Nanobody variants against a DUF6916 domain-containing protein

The target is a DUF6916 domain-containing protein from Nitrospirillum amazonense.

Target sequence: MLGELKAEHFLPLIDQDFTVTYPDYQETLKLYEIEHGKKSVAPGRFRDPFSLFFNGSDPERVLNQQIHPVTHPTLGTLEIFLVPLGRNENGTFYYQAVFS

Starting nanobody, numbered sequentially along the chain: DVQLVESGGGLVQPGGSLRLSCAASGRTSSAYADGWFRQAPGKEREFVVAILPNGFKVDAVSLEGRFTISRDNAKNTVYLQINSLRPEDTAVYYCASEYNAPGGFFRSSSAMDYWGQGTLVTVSS

A model of the two together, with the target as the first chain:
């Protein structure tokens, strides 16, 4: 399932909220950018790499660099590896998800 | 069991610099987010800076980058470099650690699993 997703599956979801949920914590991630990778490492049927960029909503917590359960109403729950990249001016954090 | 011991506090002049150390024991450093908090007289304890298990660093926006955290995993020691010291930086500084939880690191003092005893930094002319 996750390996079949392409950048165009996320295009209509720009500016929409995704949710990361744990028993006692929830973070809202807003998809703000999609970036295509420029290199295909294998010919044939492999997916071209791409990245999603998310803005978090909580200035008091940063998500660890790990796989997180990320939910969207259209896509359900996906196990997405998130990399914290930095902090926005308003104190919230932004993240990258790499699909390769 | 995890223990944290701060050192390096003292009296410094405005504009000066100071490096605090936090010796950790009873743990594997790569499993913890480590951070520094401070408490000025009459104020609540506040977040200063942290370093996550993967090395990602977080600071309080209001501190303008004057506080830098680093970690030496071989020595199980966490450092806080304080530059361009101001009188308002006078506080007791605490080293704190949070075991890597599934969701991530909280910048709240209530989320910390372990605390040091604190070291006093006084900035005065």
């Amino acid at each position: 399932m996750l390996g079949e997703l392409k950048a165009e599956h996320f295009l209509p979801l720009i500016d929409q909220d995704f949710t990361v949920t744990y028993p006692d914590y929830q973070e809202t991630l807003k998809l703000y950018e999609i970036e295509h990778g420029k290199k295909s490492v294998a010919p044939g049927r492999f997916r071209d790499p791409f990245s999603l960029f998310f803005n978090g909503s909580d200035p008091e917590r940063v998500l660890n660099q790990q796989i997180h359960p990320v939910t969207h109403p259209t896509l359900g729950t996906l196990e997405i590896f998130l990399v914290p990249l930095g902090r926005n001016e308003n104190g919230t954090f932004y993240y990258q998800a790499v699909f390769s | 069991d995890v223990q944290l011991v701060e050192s390096g506090g003292g009296l410094v002049q405005p504009g000066g610099s100071l490096r605090l150390s936090c010796a950790a024991s009873g743990r594997t450093s790569s499993a913890y987010a480590d951070g520094w908090f401070r408490q000025a007289p009459g104020k609540e304890r506040e977040f200063v800076v942290a370093i996550l298990p993967n090395g990602f660093k977080v600071d309080a926006v209001s501190l303008e980058g004057r506080f830098t955290i680093s970690r030496d995993n071989a020595k199980n020691t966490v450092y806080l470099q304080i530059n361009s010291l101001r009188p308002e930086d006078t506080a007791v500084y605490y080293c704190a650690s949070e075991y890597n939880a599934p969701g991530g690191f909280f910048r709240s003092s209530s989320a910390m699993d372990y605390w040091g005893q604190g070291t006093l930094v006084t900035v005065s002319s």

All structures and binding effects described here come from computation, and none has been measured.

Variant 1. What does F105L, in the binder's CDR3, do to the starting design? Prediction: it impairs binding. F105 rests against target V62, and their backbones share a hydrogen bond. Leucine keeps the hydrophobic character but replaces the flat ring with a branched chain. The variant cannot be placed reliably on the target, so the cause is unclear. The starting design remains the running best.

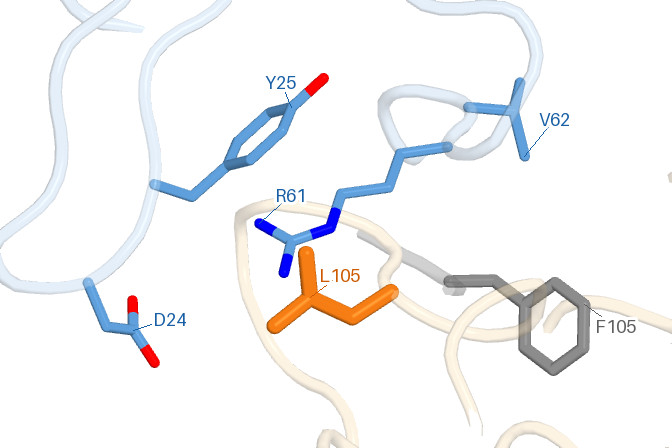
F105L near target Y25, R61 and V62, with the old side chain gray, the new one orange and target residues blue. Throughout, dashed lines are the polar contacts of just the one model drawn; a bond that most other predictions lack is treated as absent in the text.

Variant 2. How does F105N fare at the same position? Prediction: binding is about unchanged. Asparagine leaves target V62 and lies against target R61. Its neighbors appear to compensate: binder G104 takes over the backbone bond to V62, F106 packs there, and P102 pairs with the backbone of target N64. Binder F106 loses target Y25, and R107 loses its backbone pairing with target E60. A ring at 105 thus seems dispensable if the loop can rearrange. F105 stays.

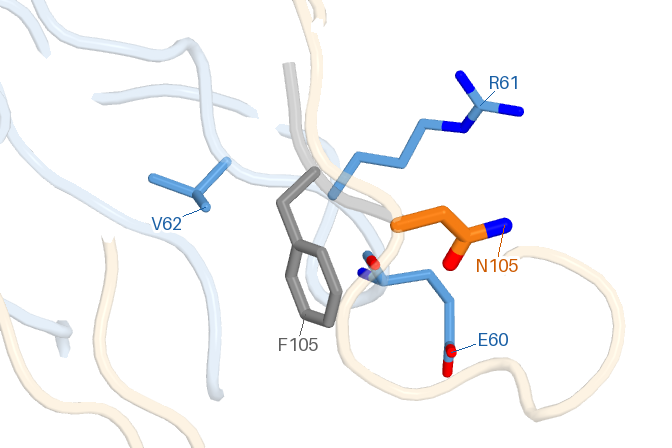
F105N with target E60, R61 and V62.

Variant 3. What follows from F106D, one step along CDR3? Prediction: the modelled interaction holds about level. F106 touches target Y25 and R61, whereas aspartate keeps only R61, and binder P102 stops packing against target Y22. A negative charge beside arginine looks attractive, but no salt bridge appears. The replacement is not kept.

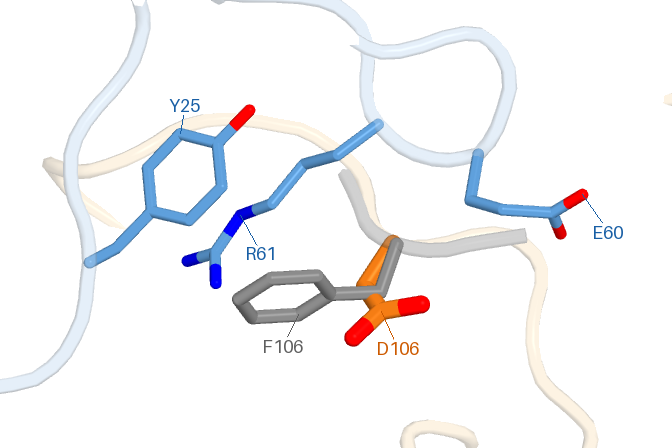
F106D with target Y25, E60 and R61.

Variant 4. What is the effect of N100R/F106Y, both in CDR3? Prediction: the variant is predicted to bind about as tightly as the running best. Tyrosine stays against target R61 and adds a hydrogen bond to it, but loses target Y25. Arginine gives up the hydrogen bond from N100 to target N64 and finds no lasting partner. These changes may cancel, and neither replacement is carried forward.

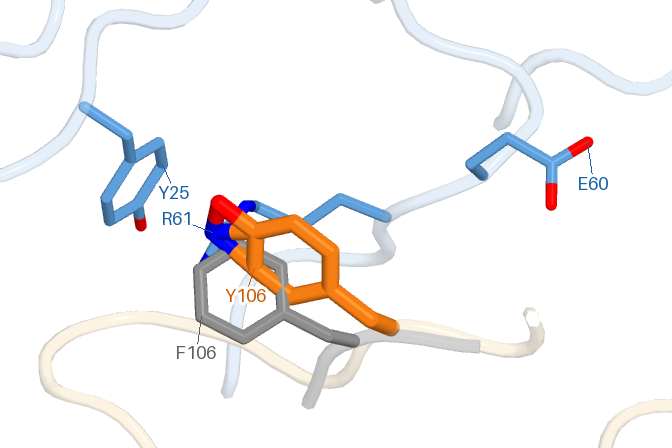
F106Y with target Y25, E60 and R61.

Variant 5. How does L52M/F56H/G103L/R107L, spanning CDR2 and CDR3, compare? Prediction: the modelled interaction gets weaker. In the running best, L52 touches target V62, and F56 covers a largely nonpolar patch of target V62, P84, L85, G86 and F93. G103 skims the surface near target N64, while R107 forms a salt bridge with target E60. Histidine may be too polar for the patch, or leucine too bulky at 103, but with an uncertain binding position no single replacement can be blamed. All are dropped.

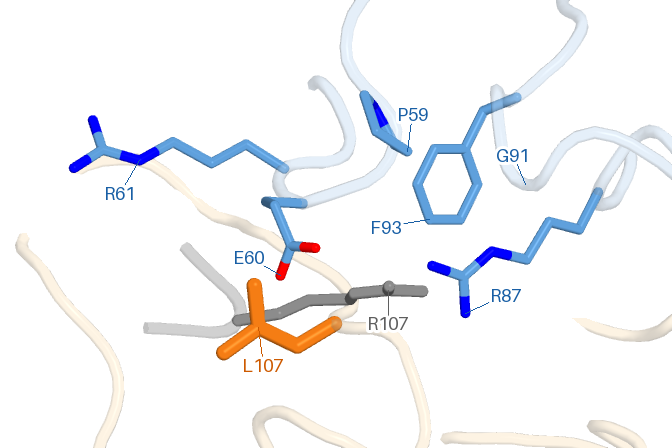
R107L with target P59, E60, R87 and F93.

Variant 6. What happens with L52K/F56Y/D59S in CDR2 together with F106H in CDR3? Prediction: this combination is predicted to bind more weakly. Lysine brings charge to the position beside target V62, and tyrosine adds a hydroxyl to the ring on the nonpolar patch. Serine cannot maintain D59's salt bridge with target R87, and histidine alters the ring beside target Y25 and R61. Any of these could contribute, since no dependable complex emerges. The starting design still leads.

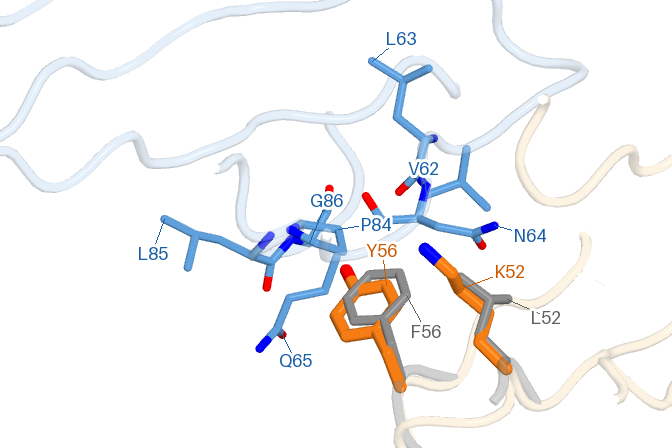
F56Y and L52K, laid onto the earlier design's pose, with target V62, Q65, P84, L85 and G86.

Variant 7. What does R107L do on its own in CDR3? Prediction: it is predicted to improve binding. Arginine makes a salt bridge with target E60 and a hydrogen bond to the backbone of target P59, but also sits near the positive target R87. Leucine gives up those bonds, keeps the packing and backbone pairing with E60, and reaches target F93. Binder V58 now touches R87, and F106 trades target Y25 for E60, though binder D59 loses its salt bridge with R87. Nonpolar packing and relief from repulsion apparently outweigh the lost ion pairs. This becomes the running best.

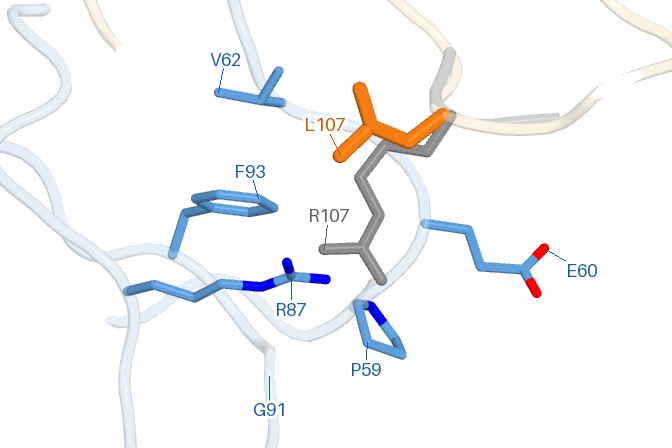
R107L with target E60, V62, R87 and F93.

Variant 8. How does F56P/G103N, in CDR2 and CDR3, perform? Prediction: the modelled interaction gets much weaker. Proline removes the ring spanning the patch from target V62 to F93 and constrains the binder's backbone. Asparagine adds a side chain where G103 now pairs with the backbone of target N64. Either could be disruptive, and the variant has no well-defined placement to tell them apart. The running best stands.

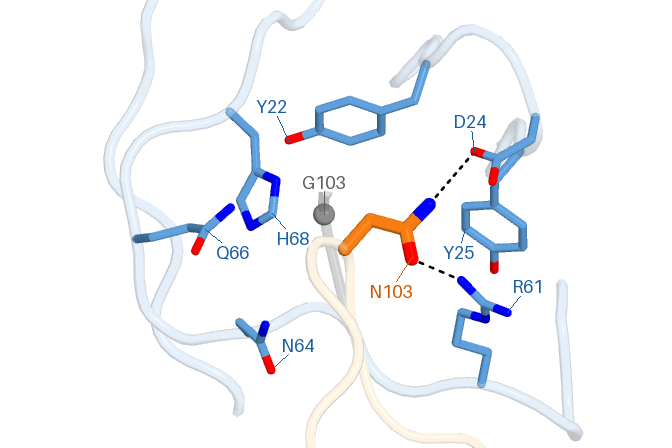
G103N with target Y22, Y25, N64, Q66 and H68.

Variant 9. What comes of V58L/D59Y in CDR2 with N100D/F106L in CDR3? Prediction: together they are predicted to impair binding severely. V58 fits against target R87 and F93, and D59 makes a backbone hydrogen bond with R87, so larger side chains may crowd this spot. N100 only grazes target N64 and Q66, while F106 lies on target E60 and R61. Crowding remains a guess because the new complex is too uncertain to inspect. Nothing is kept.

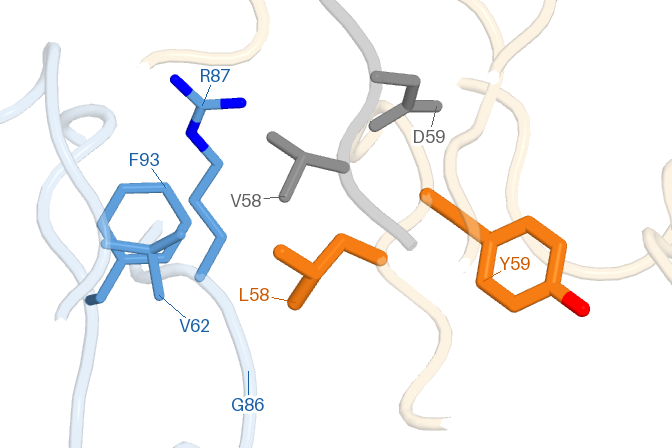
V58L and D59Y with target G86, R87 and F93.

Variant 10. What is the result of N54S in CDR2 with Y99E in CDR3? Prediction: the variant is predicted to bind more tightly. N54 hydrogen-bonds to target Q65, whereas the shorter serine simply rests against it. Position 99 has no persistent target contact as either tyrosine or glutamate. The contacts do not explain the gain, and neither replacement can claim it alone. Both join R107L in the running best.

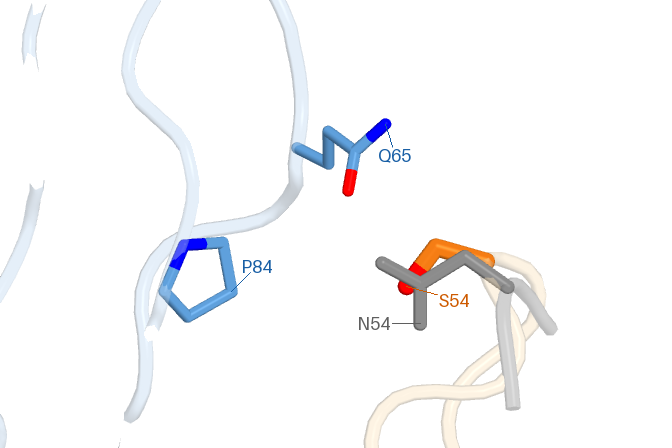
N54S with target Q65 and P84.

Variant 11. Where does S29L in CDR1 with F106R in CDR3 leave the design? Prediction: modelled binding is essentially the same. Position 29 stays clear of the target. Arginine at 106 loses target E60 but lies against target R61 despite their like charges, perhaps because long, flexible side chains can touch while holding their tips apart. The backbone bonds from binder G103 to target N64 and from L107 to E60 disappear, as does V58's contact with target R87. The running best is unchanged.

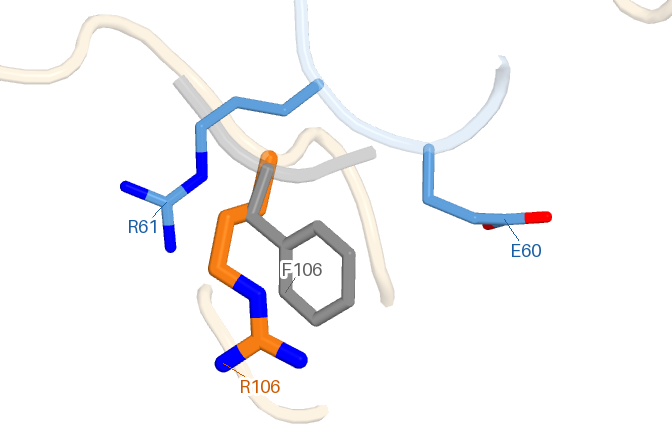
F106R with target E60 and R61.

Variant 12. How does F56I/F106L, in CDR2 and CDR3, turn out? Prediction: it is predicted to bind far more weakly. Both replacements exchange a ring for a branched hydrophobic chain, and no trustworthy arrangement with the target results. Position 106, beside target E60 and R61, has accepted quite different residues, so suspicion falls more on 56. Isoleucine may not cover the patch around target P84 and F93 as a flat ring does. Both are discarded.

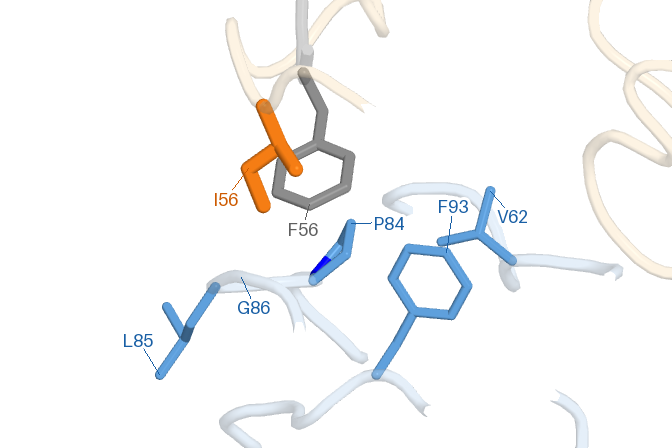
F56I with target V62, P84, L85, G86 and F93.

Variant 13. What does F106K do in CDR3? Prediction: it makes little difference to modelled binding. Like arginine, lysine leaves target E60 and lies along the similarly charged target R61. Binder L107 also loses its hold on E60, and G103 its backbone bond to target N64. Similar results with negative and positive residues suggest that charge matters little at 106. Phenylalanine stays.

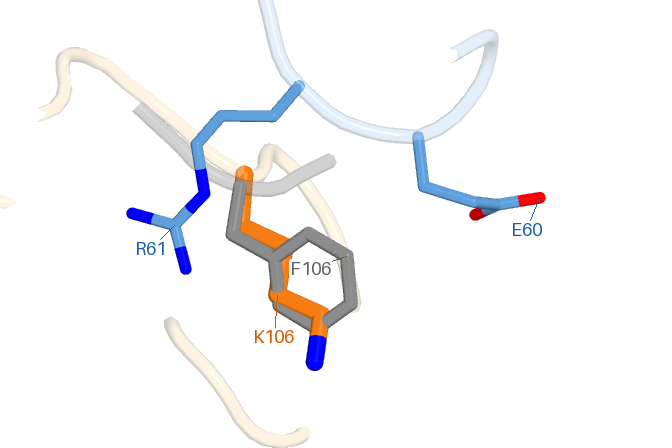
F106K with target E60 and R61.

Variant 14. What is the effect of F56L in CDR2 with L107I in CDR3? Prediction: the modelled interaction weakens sharply. Isoleucine preserves L107's contacts with target E60 and F93. Leucine at 56, however, keeps only target P84, losing V62, L85, G86 and F93. Binder V61 also parts from target R87, though A101 gains a backbone hydrogen bond to target N64. The missing ring is the likelier cause, although the replacements are not tested separately. Neither is adopted.

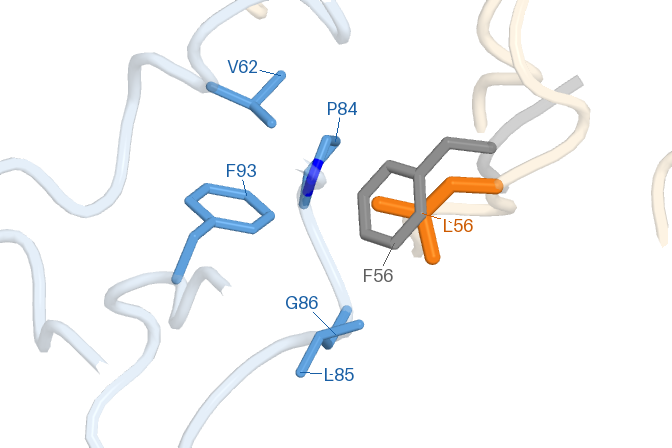
F56L with target V62, P84, L85, G86 and F93.

Variant 15. How does S54Y/G103V, in CDR2 and CDR3, compare? Prediction: the pair is predicted to impair binding. Tyrosine extends the contact at target Q65 to N64 and hydrogen-bonds to the Q65 backbone. Valine keeps the backbone pairing with N64 and reaches target Y22 and Y25, while binder A101 and P102 gain hydrogen bonds nearby. These added contacts do not account for the loss, though strain from replacing a flexible glycine is possible. S54 and G103 stay.

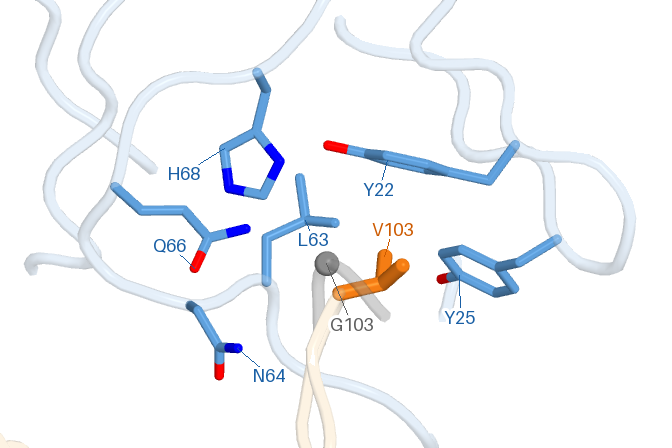
G103V with target Y22, Y25, N64 and Q66.

Variant 16. What happens with A33P/P53T/A101S/F106R, spread over all three CDRs? Prediction: the modelled interaction gets stronger. Positions 33 and 53 make no sustained target contact, and 101 brushes target N64 before and after. R106 again keeps target R61 and loses E60. Binder F105 shifts its packing from N64 to target V62, and V58 leaves target R87. Since F106R brings no gain in variant 11, the proline changes may help by reshaping the loops, but their effect is not isolated. All four enter the running best.

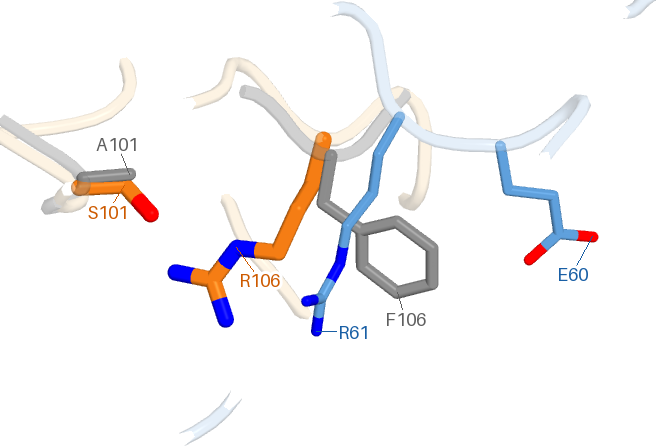
F106R and A101S with target E60 and R61.

Variant 17. What does N100P/G104T do within CDR3? Prediction: it is predicted to bind more tightly. G104 only skims target V62, L63 and N64. Threonine packs against target Y25 and R61 and makes a backbone hydrogen bond with N64, suggesting that a small branched side chain fills unused space. Proline at 100, like the asparagine before it, has no stable target contact, but may stiffen the loop. Although binder L52 and F56 lose target V62, this is the new running best.

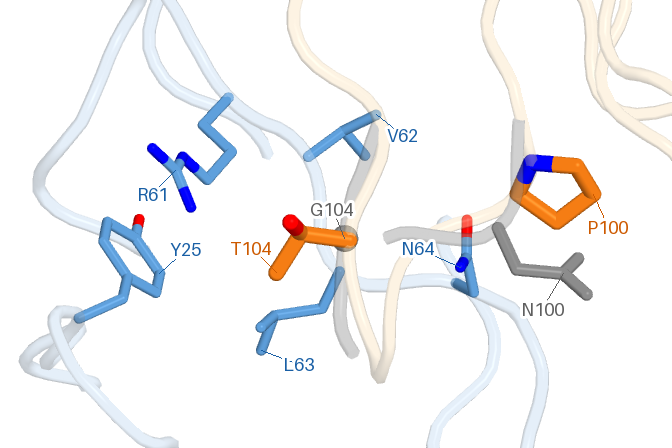
G104T and N100P with target Y25, R61, V62 and N64.

Variant 18. What follows from T104G/R106L, also within CDR3? Prediction: the modelled interaction gets weaker. Glycine gives up the packing on target Y25 and R61 and the bond to target N64. Leucine at 106 removes the like-charge pairing and touches target E60 and R61, and binder L52 and F56 regain target V62, yet these changes do not compensate. This supports a role for T104, although R106L may share the blame. The running best is retained.

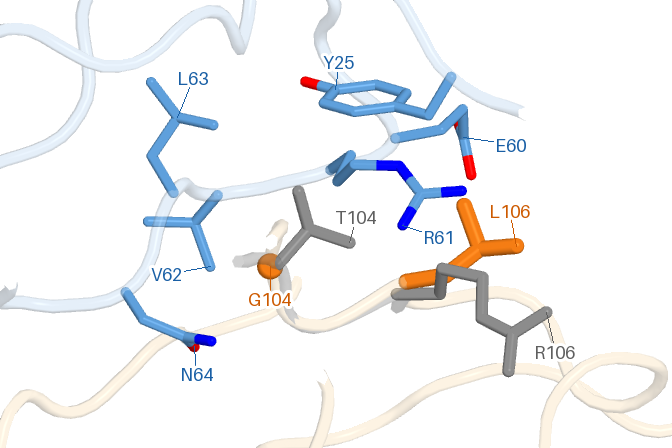
T104G and R106L with target Y25, E60, R61 and N64.

The overall best is variant 17, which carries A33P/P53T/N54S/Y99E/N100P/A101S/G104T/F106R/R107L. It is predicted to bind far more tightly than the starting design, and its interface is modelled with confidence.

Final sequence: DVQLVESGGGLVQPGGSLRLSCAASGRTSSAYPDGWFRQAPGKEREFVVAILTSGFKVDAVSLEGRFTISRDNAKNTVYLQINSLRPEDTAVYYCASEEPSPGTFRLSSSAMDYWGQGTLVTVSS

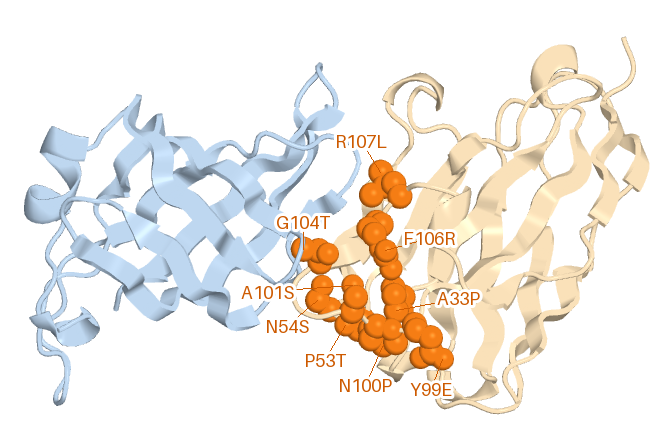
The whole final complex, with the target pale blue, the binder pale orange and side chains that differ from the start as orange spheres.

The predictions favor a binder that covers the target's nonpolar patch with CDR2 and follows its exposed backbone with CDR3. In CDR2, they favor phenylalanine at 56, over target P84, L85, G86 and F93. Around it, the best design has a small serine at 54 against target Q65, V58 against F93, and D59 and framework V61 at target R87.

In CDR3, binder G103, F105 and L107 pair with the backbones of target N64, V62 and E60, respectively. Leucine at 107, which reaches target F93 and avoids a positive charge near R87, is the only replacement predicted to help on its own. Threonine at 104 appears to suit target Y25 and R61. Position 106 tolerates aromatic and charged residues, while 105 accepts asparagine but fares worse with leucine.

The predictions argue against replacing F56 or enlarging G103: every such variant is predicted to bind more weakly, though each also carries other replacements. They also caution against chasing salt bridges or extra hydrogen bonds, since modelled binding here can improve when these are lost and decline when hydrogen bonds are added.